The target is a maleylpyruvate isomerase family mycothiol-dependent enzyme from Actinomycetota.

Target sequence: MVDPTEQYLENAARFSTVVRATEDWDAQSPCDDWKAREVVDHVVDTQRDFLATREADLGERPEGSPVEVWQRHLEGVQRLLEDRSLVTSRYDGYFGPTTVEETLATFYGFDLMVHRWDLGLSNGREITFEDAEMDALERDIGRFGPSLYSEGICKPPIEVPEGSSRQTRILGRLGRAT

Starting minibinder sequence: MSPHLRYLLEERPPLFITMDVIGQMSDEELEEALRDLREIYARAPSEYVRRLIEMVEEQMRLKAEWR

Modelled complex:
């Protein structure tokens, strides 16, 4: 297994690339309730909420443009990840014993991958997942199971044409049309 | 009702926060939450409350297995 901190930072770096390329922060995203800027708000705020439950204080929420908000957030998480005692301490997670860095790499890595696609599409960009990303997404969809499809979480799976690419099938399982 | 459950009912956070909050519950908190959720559902059925019941039940099963 790749080191959890390295995995999170790789996913975060890929998300950063799409954030920097985003020009229209008022564009509608694939998520009905979110414009492009709110995709970034969701990613930042859900990670901050998680870390707060672990008494891992990032300080004040960054303010500014979505690019500045994301960049300052990531800098805060990078500093937190240097506190090895804090981020490697074990606790009881929903699926069993885990750590902050493992949770950031798995749950929030999934969040970063899916919302990178959402953000890219909001501005007309086609995001392509690498094979390793598709492996992780498929594993996570399987692990989270029916909980993904509860009302108000993820739209129900959609049918995709026979012969669709692997990525199109994964996005369809997440309720995302291509 | 526990502060964890009150938070879930009031804030309706995203899935992963909901999972983390449920994971923080002790065995006693999970049992209390399940009783409270079932009472709430009986009075006012909703898909959200049904989902929380299912997640609390799954957490209790998972905890039994990992111990």
């Amino acid at each position: 297994m790749v080191d959890p901190t390295e995995q999170y930072l790789e996913n975060a770096a890929r998300f950063s690339t799409v954030v920097r390329a985003t020009e229209d922060w008022d564009a509608q995203s694939p998520c009905d309730d979110w414009k492009a800027r709110e995709v970034v708000d969701h990613v930042v705020d859900t990670q901050r909420d998680f870390l707060a439950t672990r008494e891992a204080d990032l300080g004040e929420r960054p303010e500014g443009s979505p690019v500045e908000v994301w960049q300052r957030h990531l800098e805060g998480v990078q500093r937190l990840l240097e506190d090895r005692s804090l981020v490697t301490s074990r606790y009881d997670g929903y699926f069993g014993p885990t750590t902050v860095e493992e949770t950031l790499a798995t749950f929030y890595g999934f969040d970063l991958m899916v919302h990178r696609w959402d953000l890219g599409l909001s501005n007309g960009r086609e995001i392509t997942f690498e094979d390793a990303e598709m492996d992780a997404l498929e594993r996570d969809i399987g692990r989270f199971g029916p909980s993904l499809y509860s009302e108000g979480i993820c739209k129900p799976p959609i049918e995709v044409p026979e012969g669709s690419s692997r990525q199109t099938r994964i996005l369809g399982r997440l309720g995302r049309a291509t | 009702m526990s502060p964890h459950l009150r938070y879930l009912l009031e804030e309706r956070p995203p899935l992963f926060i909901t999972m983390d909050v449920i994971g923080q519950m002790s065995d006693e908190e999970l049992e209390e939450a399940l009783r409270d959720l079932r009472e709430i559902y009986a009075r006012a059925p909703s898909e959200y409350v049904r989902r929380l019941i299912e997640m609390v039940e799954e957490q209790m099963r998972l905890k039994a297995e990992w111990r």

Every structure and binding outcome here is a computed prediction; nothing has been measured.

Trial 1. Does D20->T make the binder less effective at binding the target?

Prediction: No, far more effective. In the binder's second helix, D20 rests against target F50 and hydrogen-bonds to target T53. Threonine keeps the first contact and gives up the second, while binder R51 gains a hydrogen bond to target S150. A carboxylate is costly to strip of water, so a small neutral residue probably suits this spot beside an aromatic ring better. This variant becomes the current lead.

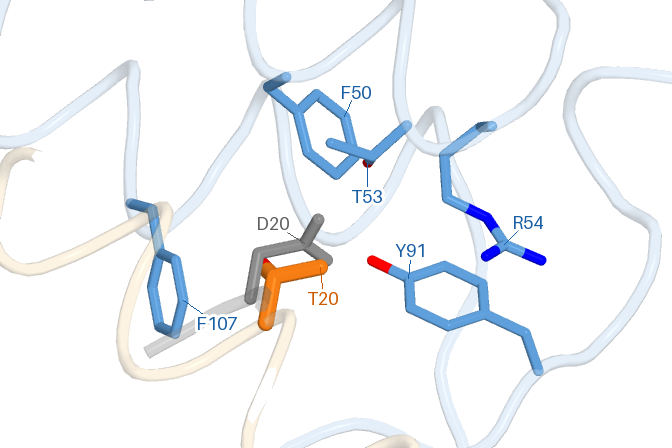
D20->T near target F50, T53 and F107, with the old side chain gray, the new one orange and target residues blue. These views use one predicted model apiece and draw its polar contacts as dashes; the text goes by what most predictions agree on, which may be fewer bonds.

Trial 2. Does L15->E + F16->W hurt or help binding?

Prediction: It hurts badly. In the current lead, these second-helix neighbours cover largely nonpolar ground: L15 meets target S147, L148 and I153, and F16 sits among target F107, Y108, F110 and F144. The variant cannot be placed reliably on the target. Burying a charge or crowding the aromatic cluster with a larger ring could each be responsible.

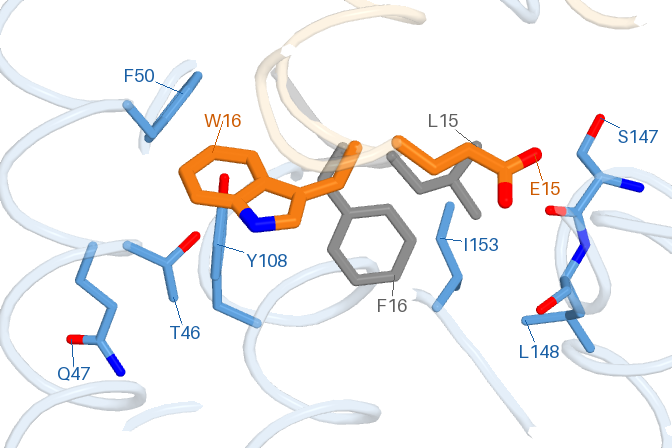
L15->E + F16->W laid onto the earlier pose, near target F50, Y108, S147, L148 and I153.

Trial 3. Would dropping F16->M + E47->P from the panel mean missing a better binder?

Prediction: No, binding declines. Binder M16 reaches the same target aromatics as F16, but a flexible chain may fill that space less well than a flat ring. Binder position 47 has no steady target contact before or after, although proline could disturb the fourth helix, where it sits. Either mutation may carry the cost.

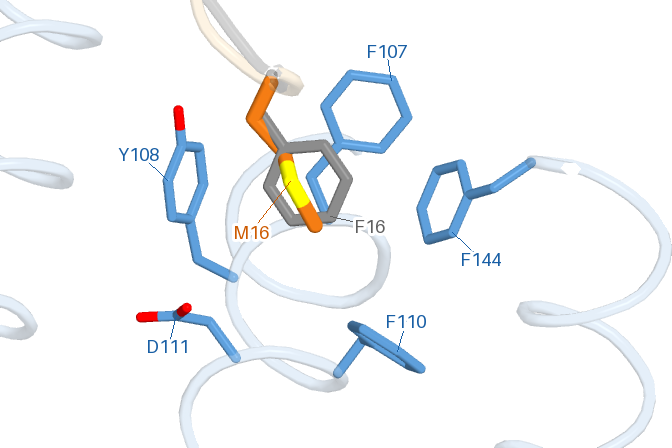
F16->M among target F107, Y108, F110 and F144.

Trial 4. Is F16->K + E58->K likely to strengthen binding?

Prediction: No, it probably weakens it greatly. No dependable bound arrangement emerges, so we must reason from the old contacts. Lysine at binder position 16 would bring a charge into the target's aromatic cluster, a plausible penalty. However, binder E58, which lies against target Y94 from the fourth helix, has its charge reversed too and may share the blame.

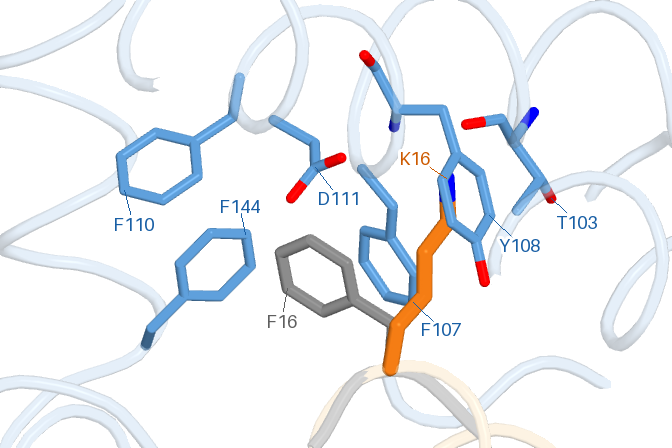
F16->K laid onto the earlier pose, among target F107, Y108, F110 and F144.

Trial 5. Is the I17->V + I22->L variant expected to bind more strongly?

Prediction: No, it appears to bind more weakly. Both second-helix positions keep their partners: target D49 and F50 for residue 17, and target Y94 for residue 22. The contacts therefore leave the loss unexplained. Valine is shorter and leucine branches differently, so the fit may simply be less snug.

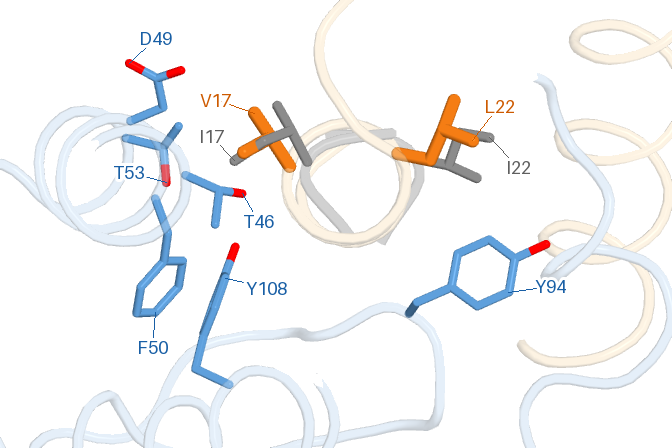
I17->V + I22->L with target D49, F50 and Y94.

Trial 6. How would you characterise the effect of Q59->E on binding?

Prediction: Strongly unfavourable. Q59, in the binder's fourth helix, lies against Y94 in a target loop, and with glutamate there the binder's placement becomes uncertain. The two side chains are nearly the same shape, which points to chemistry: this site seems to object to a negative charge, or to losing the amide's hydrogen-bond donor.

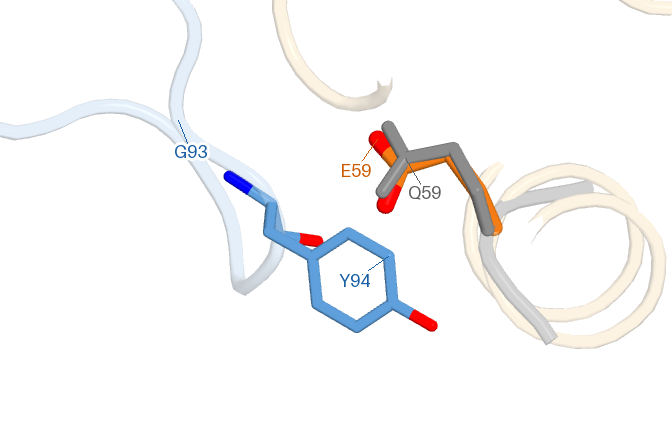
Q59->E laid onto the earlier pose, beside target G93 and Y94.

Trial 7. Does M19->S + Q59->W leave the binder less able to bind?

Prediction: Yes, far less able. From the binder's second helix, M19 spans target Y94, F95, F107 and F144, linking the loop to the aromatic cluster. Serine is probably too short and polar for that job, and tryptophan at binder position 59 might crowd target Y94. The variant yields no trustworthy complex, and the two effects cannot be separated.

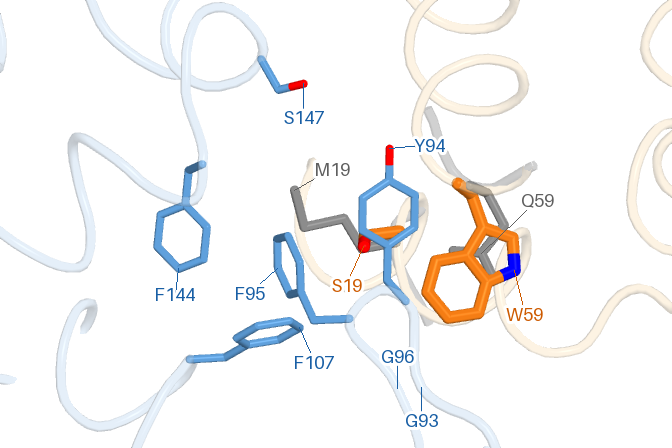
M19->S + Q59->W laid onto the earlier pose, with target Y94, F95, F107 and F144.

Trial 8. Does R51->D + W66->R hurt or help binding?

Prediction: It helps. Both positions belong to the binder's fourth helix. D51 still touches target S150 but trades arginine's hydrogen bond to that residue for one to the backbone of target E151. Where W66 lies against target F95 and G96, R66 keeps the G96 contact and hydrogen-bonds to the F95 backbone. Loops often leave backbone groups available to polar partners, which may explain the gain, though neither mutation can claim it alone. Both join T20 in the current lead.

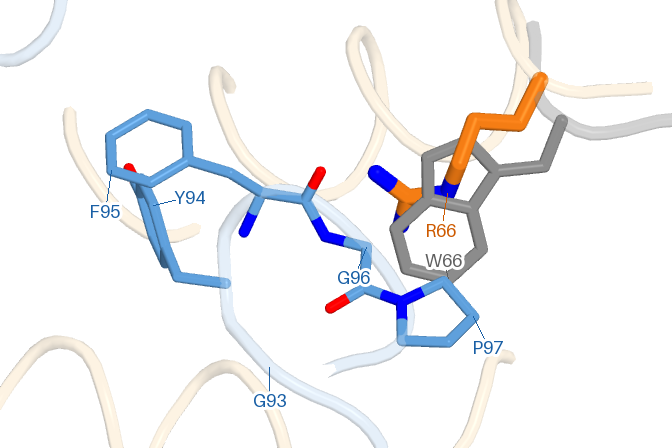
W66->R beside target Y94, F95, G96 and P97.

Trial 9. If we leave E58->D off the panel, do we miss a better binder?

Prediction: No, it binds about the same. Binder E58 leans on target Y94, whereas the shorter aspartate only grazes it. That contact apparently contributes little, at least while the residue stays acidic. The current lead keeps E58.

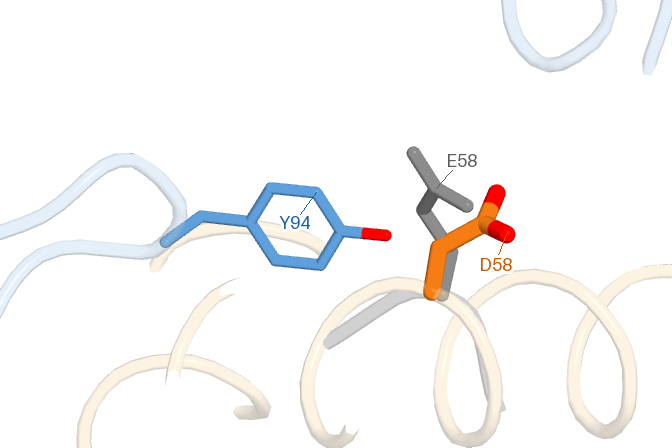
E58->D beside target Y94.

Trial 10. Is Q24->E likely to strengthen binding?

Prediction: No, it is probably neutral. In the current lead, Q24 of the second helix hydrogen-bonds to target R54 and to the backbone of target D92. Glutamate replaces these with a salt bridge to R54. The exchange seems roughly even, a reminder that a new charge pair need not add affinity. Q24 stays.

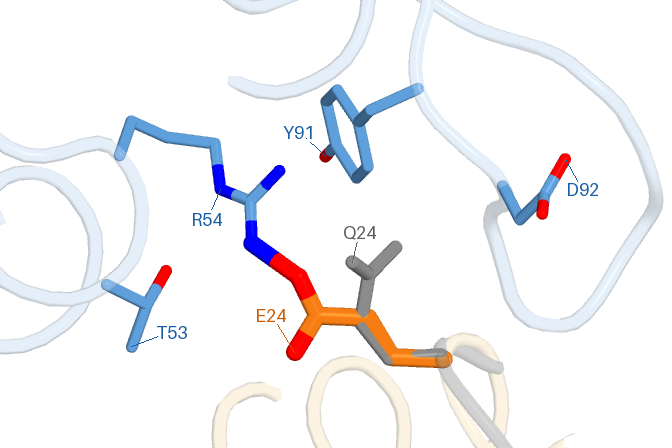
Q24->E near target R54 and D92.

Trial 11. Is the D51->R + E58->L variant expected to bind more strongly?

Prediction: No, it appears to bind far more weakly. The restored binder R51 touches target S150 but lacks the bond to the target E151 backbone. Binder L58 still meets target Y94, and binder Q24 loses its bond to the target D92 backbone. Arginine may be a poor fit at position 51, or position 58 may need a polar residue; this pair cannot tell us which.

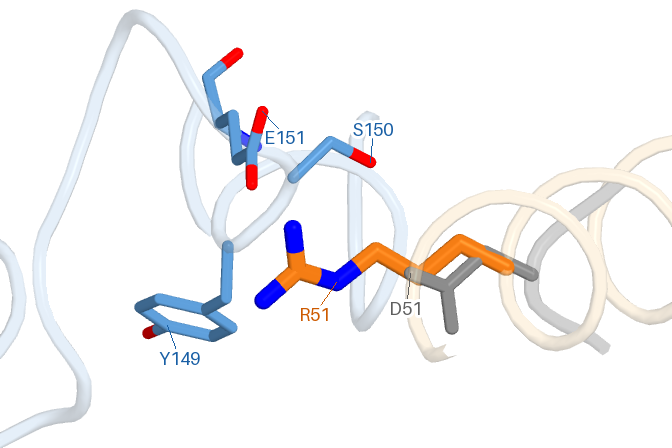
D51->R beside target Y149, S150 and E151.

Trial 12. What effect does L15->N + Q24->E have on binding?

Prediction: An unfavourable one. Binder N15 hydrogen-bonds to the backbone of target S147 and still touches I153, but loses leucine's contact with target L148. Its neighbours adjust: binder F16 picks up target I153, and binder M19 exchanges target F144 for S147. Binder E24 again pairs with target R54. Since Q24->E alone appears neutral, L15->N is the likely cause, suggesting that a hydrogen bond does not repay the lost nonpolar packing.

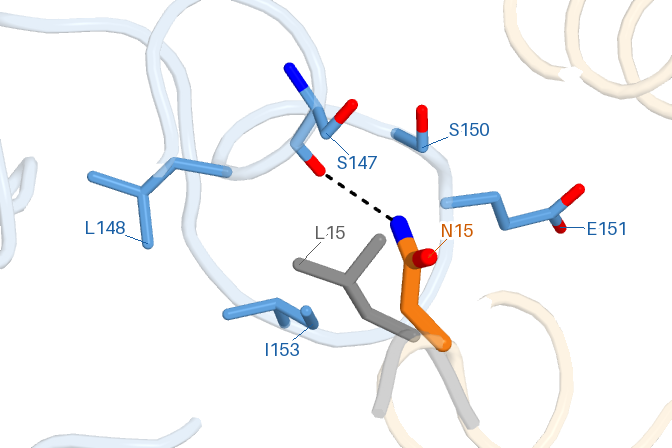
L15->N near target S147, L148 and I153.

Trial 13. Does E58->D + Q59->N make the binder less effective?

Prediction: No, it is about equally effective. Binder D58 again only brushes target Y94, while N59 stays against that residue and adds a hydrogen bond to its backbone. Elsewhere, binder Q24 loses its bond to target D92. These changes may be small or may offset each other, and the current lead stands.

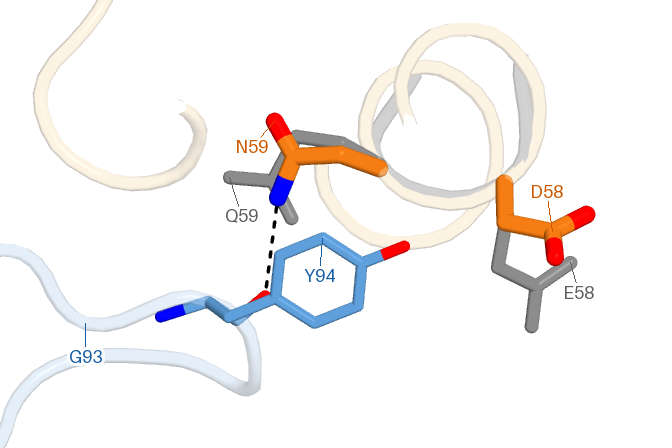
E58->D + Q59->N beside target G93 and Y94.

Trial 14. Does Q59->N on its own hurt or help?

Prediction: Neither. Once more, the bond to the target Y94 backbone appears and the one from binder Q24 to target D92 disappears. Compare this with Q59->E: shortening the amide is tolerated, whereas turning it into an acid is costly. A neutral amide thus seems to matter more than exact length. The current lead retains Q59.

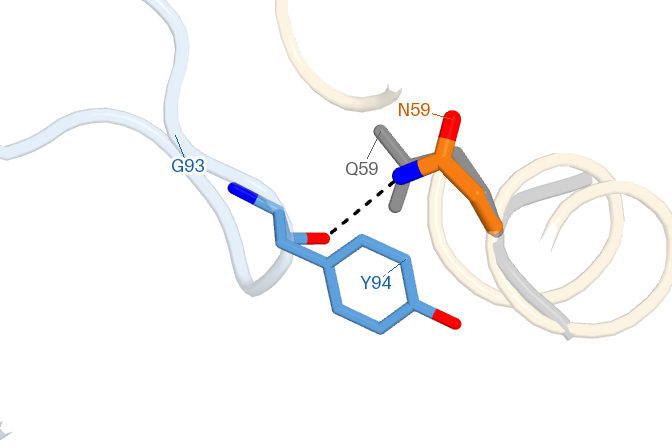
Q59->N beside target G93 and Y94.

Trial 15. Would setting aside D51->S mean missing a better binder?

Prediction: No, binding is about the same. Binder S51 scarcely reaches target S150 and makes no bond to the target E151 backbone. That bond therefore looks dispensable, and is a weak explanation for trials 8 and 11. If position 51 matters in those trials, the advantage may lie in having a short residue in place of a long, positive arginine. D51 stays.

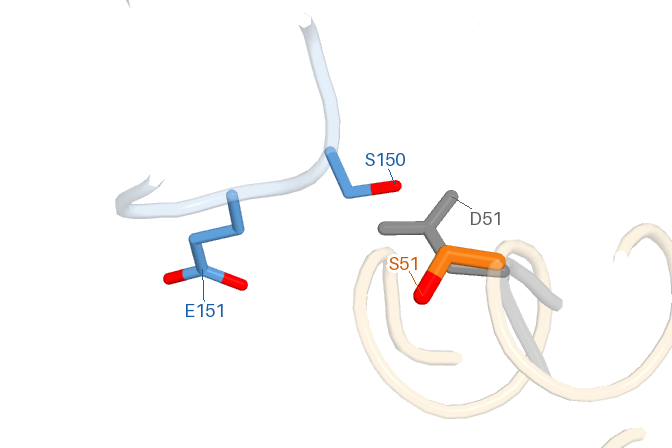
D51->S beside target S150 and E151.

Trial 16. Is I17->M + Q24->E likely to strengthen binding?

Prediction: No, it is probably neutral. Binder M17 keeps isoleucine's contacts with target D49 and F50 and extends to T53, while binder E24 forms its salt bridge with target R54. Position 17 seems to accept a longer nonpolar chain without profiting from the extra reach. Neither mutation is carried forward.

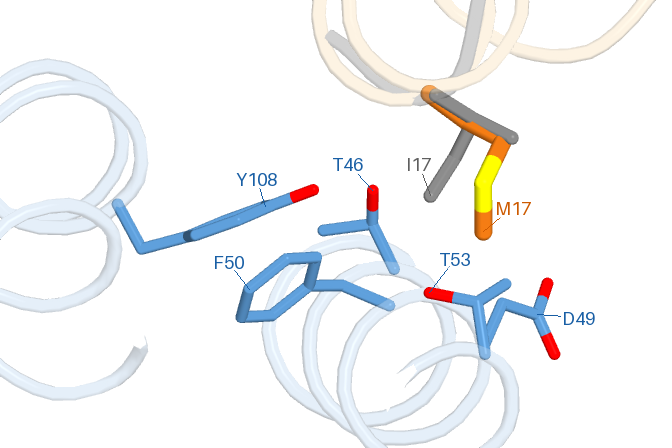
I17->M near target D49, F50 and T53.

Trial 17. Is the T20->I variant expected to bind more strongly?

Prediction: No, it appears to bind much more weakly. In the current lead, T20 only skims target F50, T53 and F107, whereas isoleucine settles against F50. Those contacts alone do not explain the loss. With both aspartate and isoleucine faring far worse than threonine, removing charge cannot be the whole story: the site may need a residue that is small and polar as well as neutral. T20 stays.

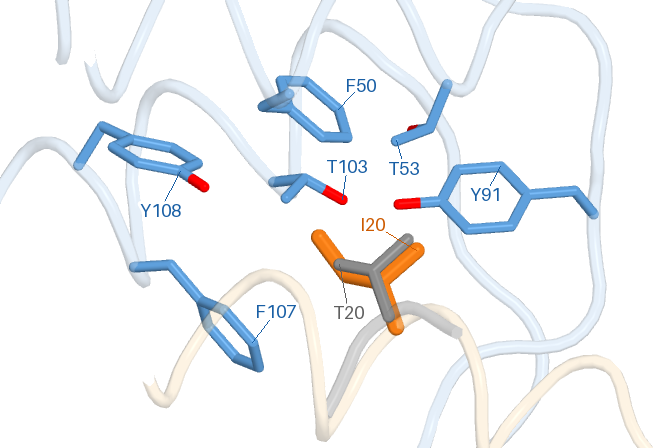
T20->I near target F50, T53 and F107.

Which design comes out best overall? It is the one from trial 8, carrying D20->T + R51->D + W66->R. It is predicted to bind far better than the starting design, and its interface is modelled with confidence.

Final sequence: MSPHLRYLLEERPPLFITMTVIGQMSDEELEEALRDLREIYARAPSEYVRDLIEMVEEQMRLKAERR

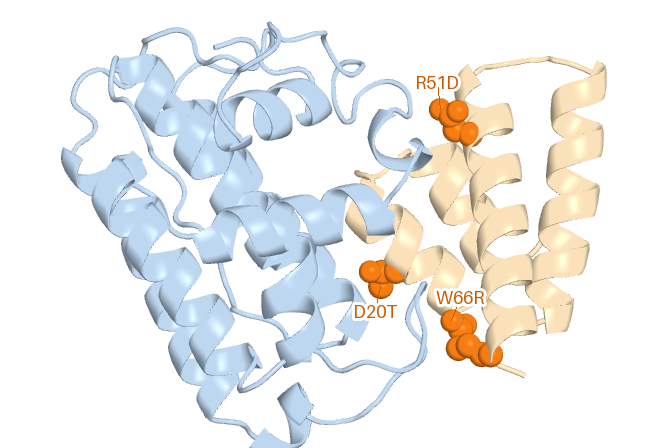
The whole final complex, with the target pale blue, the binder pale orange and the side chains from D20->T + R51->D + W66->R as orange spheres.

So what does this target want from a binder? The predictions favour a nonpolar face on the binder's second helix: L15 against target L148 and I153, F16 within the aromatic cluster, and M19 bridging that cluster and the target loop at Y94 and F95. Binder I17 and I22 complete the face, with methionine tolerated at 17. Threonine is the best residue tried at binder position 20, and either glutamine or glutamate serves at 24, opposite target R54.

Along the fourth helix, binder M55, E58, Q59 and L62 gather around target Y94, although M55 and L62 go untested. Here the predictions favour a neutral amide at 59 and accept either acid at 58. They also favour a short residue at 51 combined with arginine at 66. Binder E47 remains near the like charge of target E151, a possible liability that no trial isolates.

The clearest things to avoid, on these predictions, are aspartate or isoleucine at binder position 20 and glutamate at 59. Paired mutations add less certain warnings against polar residues at 15 or 19, the replacements tried for F16, valine at 17 with leucine at 22, and arginine at 51 with leucine at 58. An added hydrogen bond or salt bridge is no assurance of better predicted binding, least of all when it costs nonpolar packing.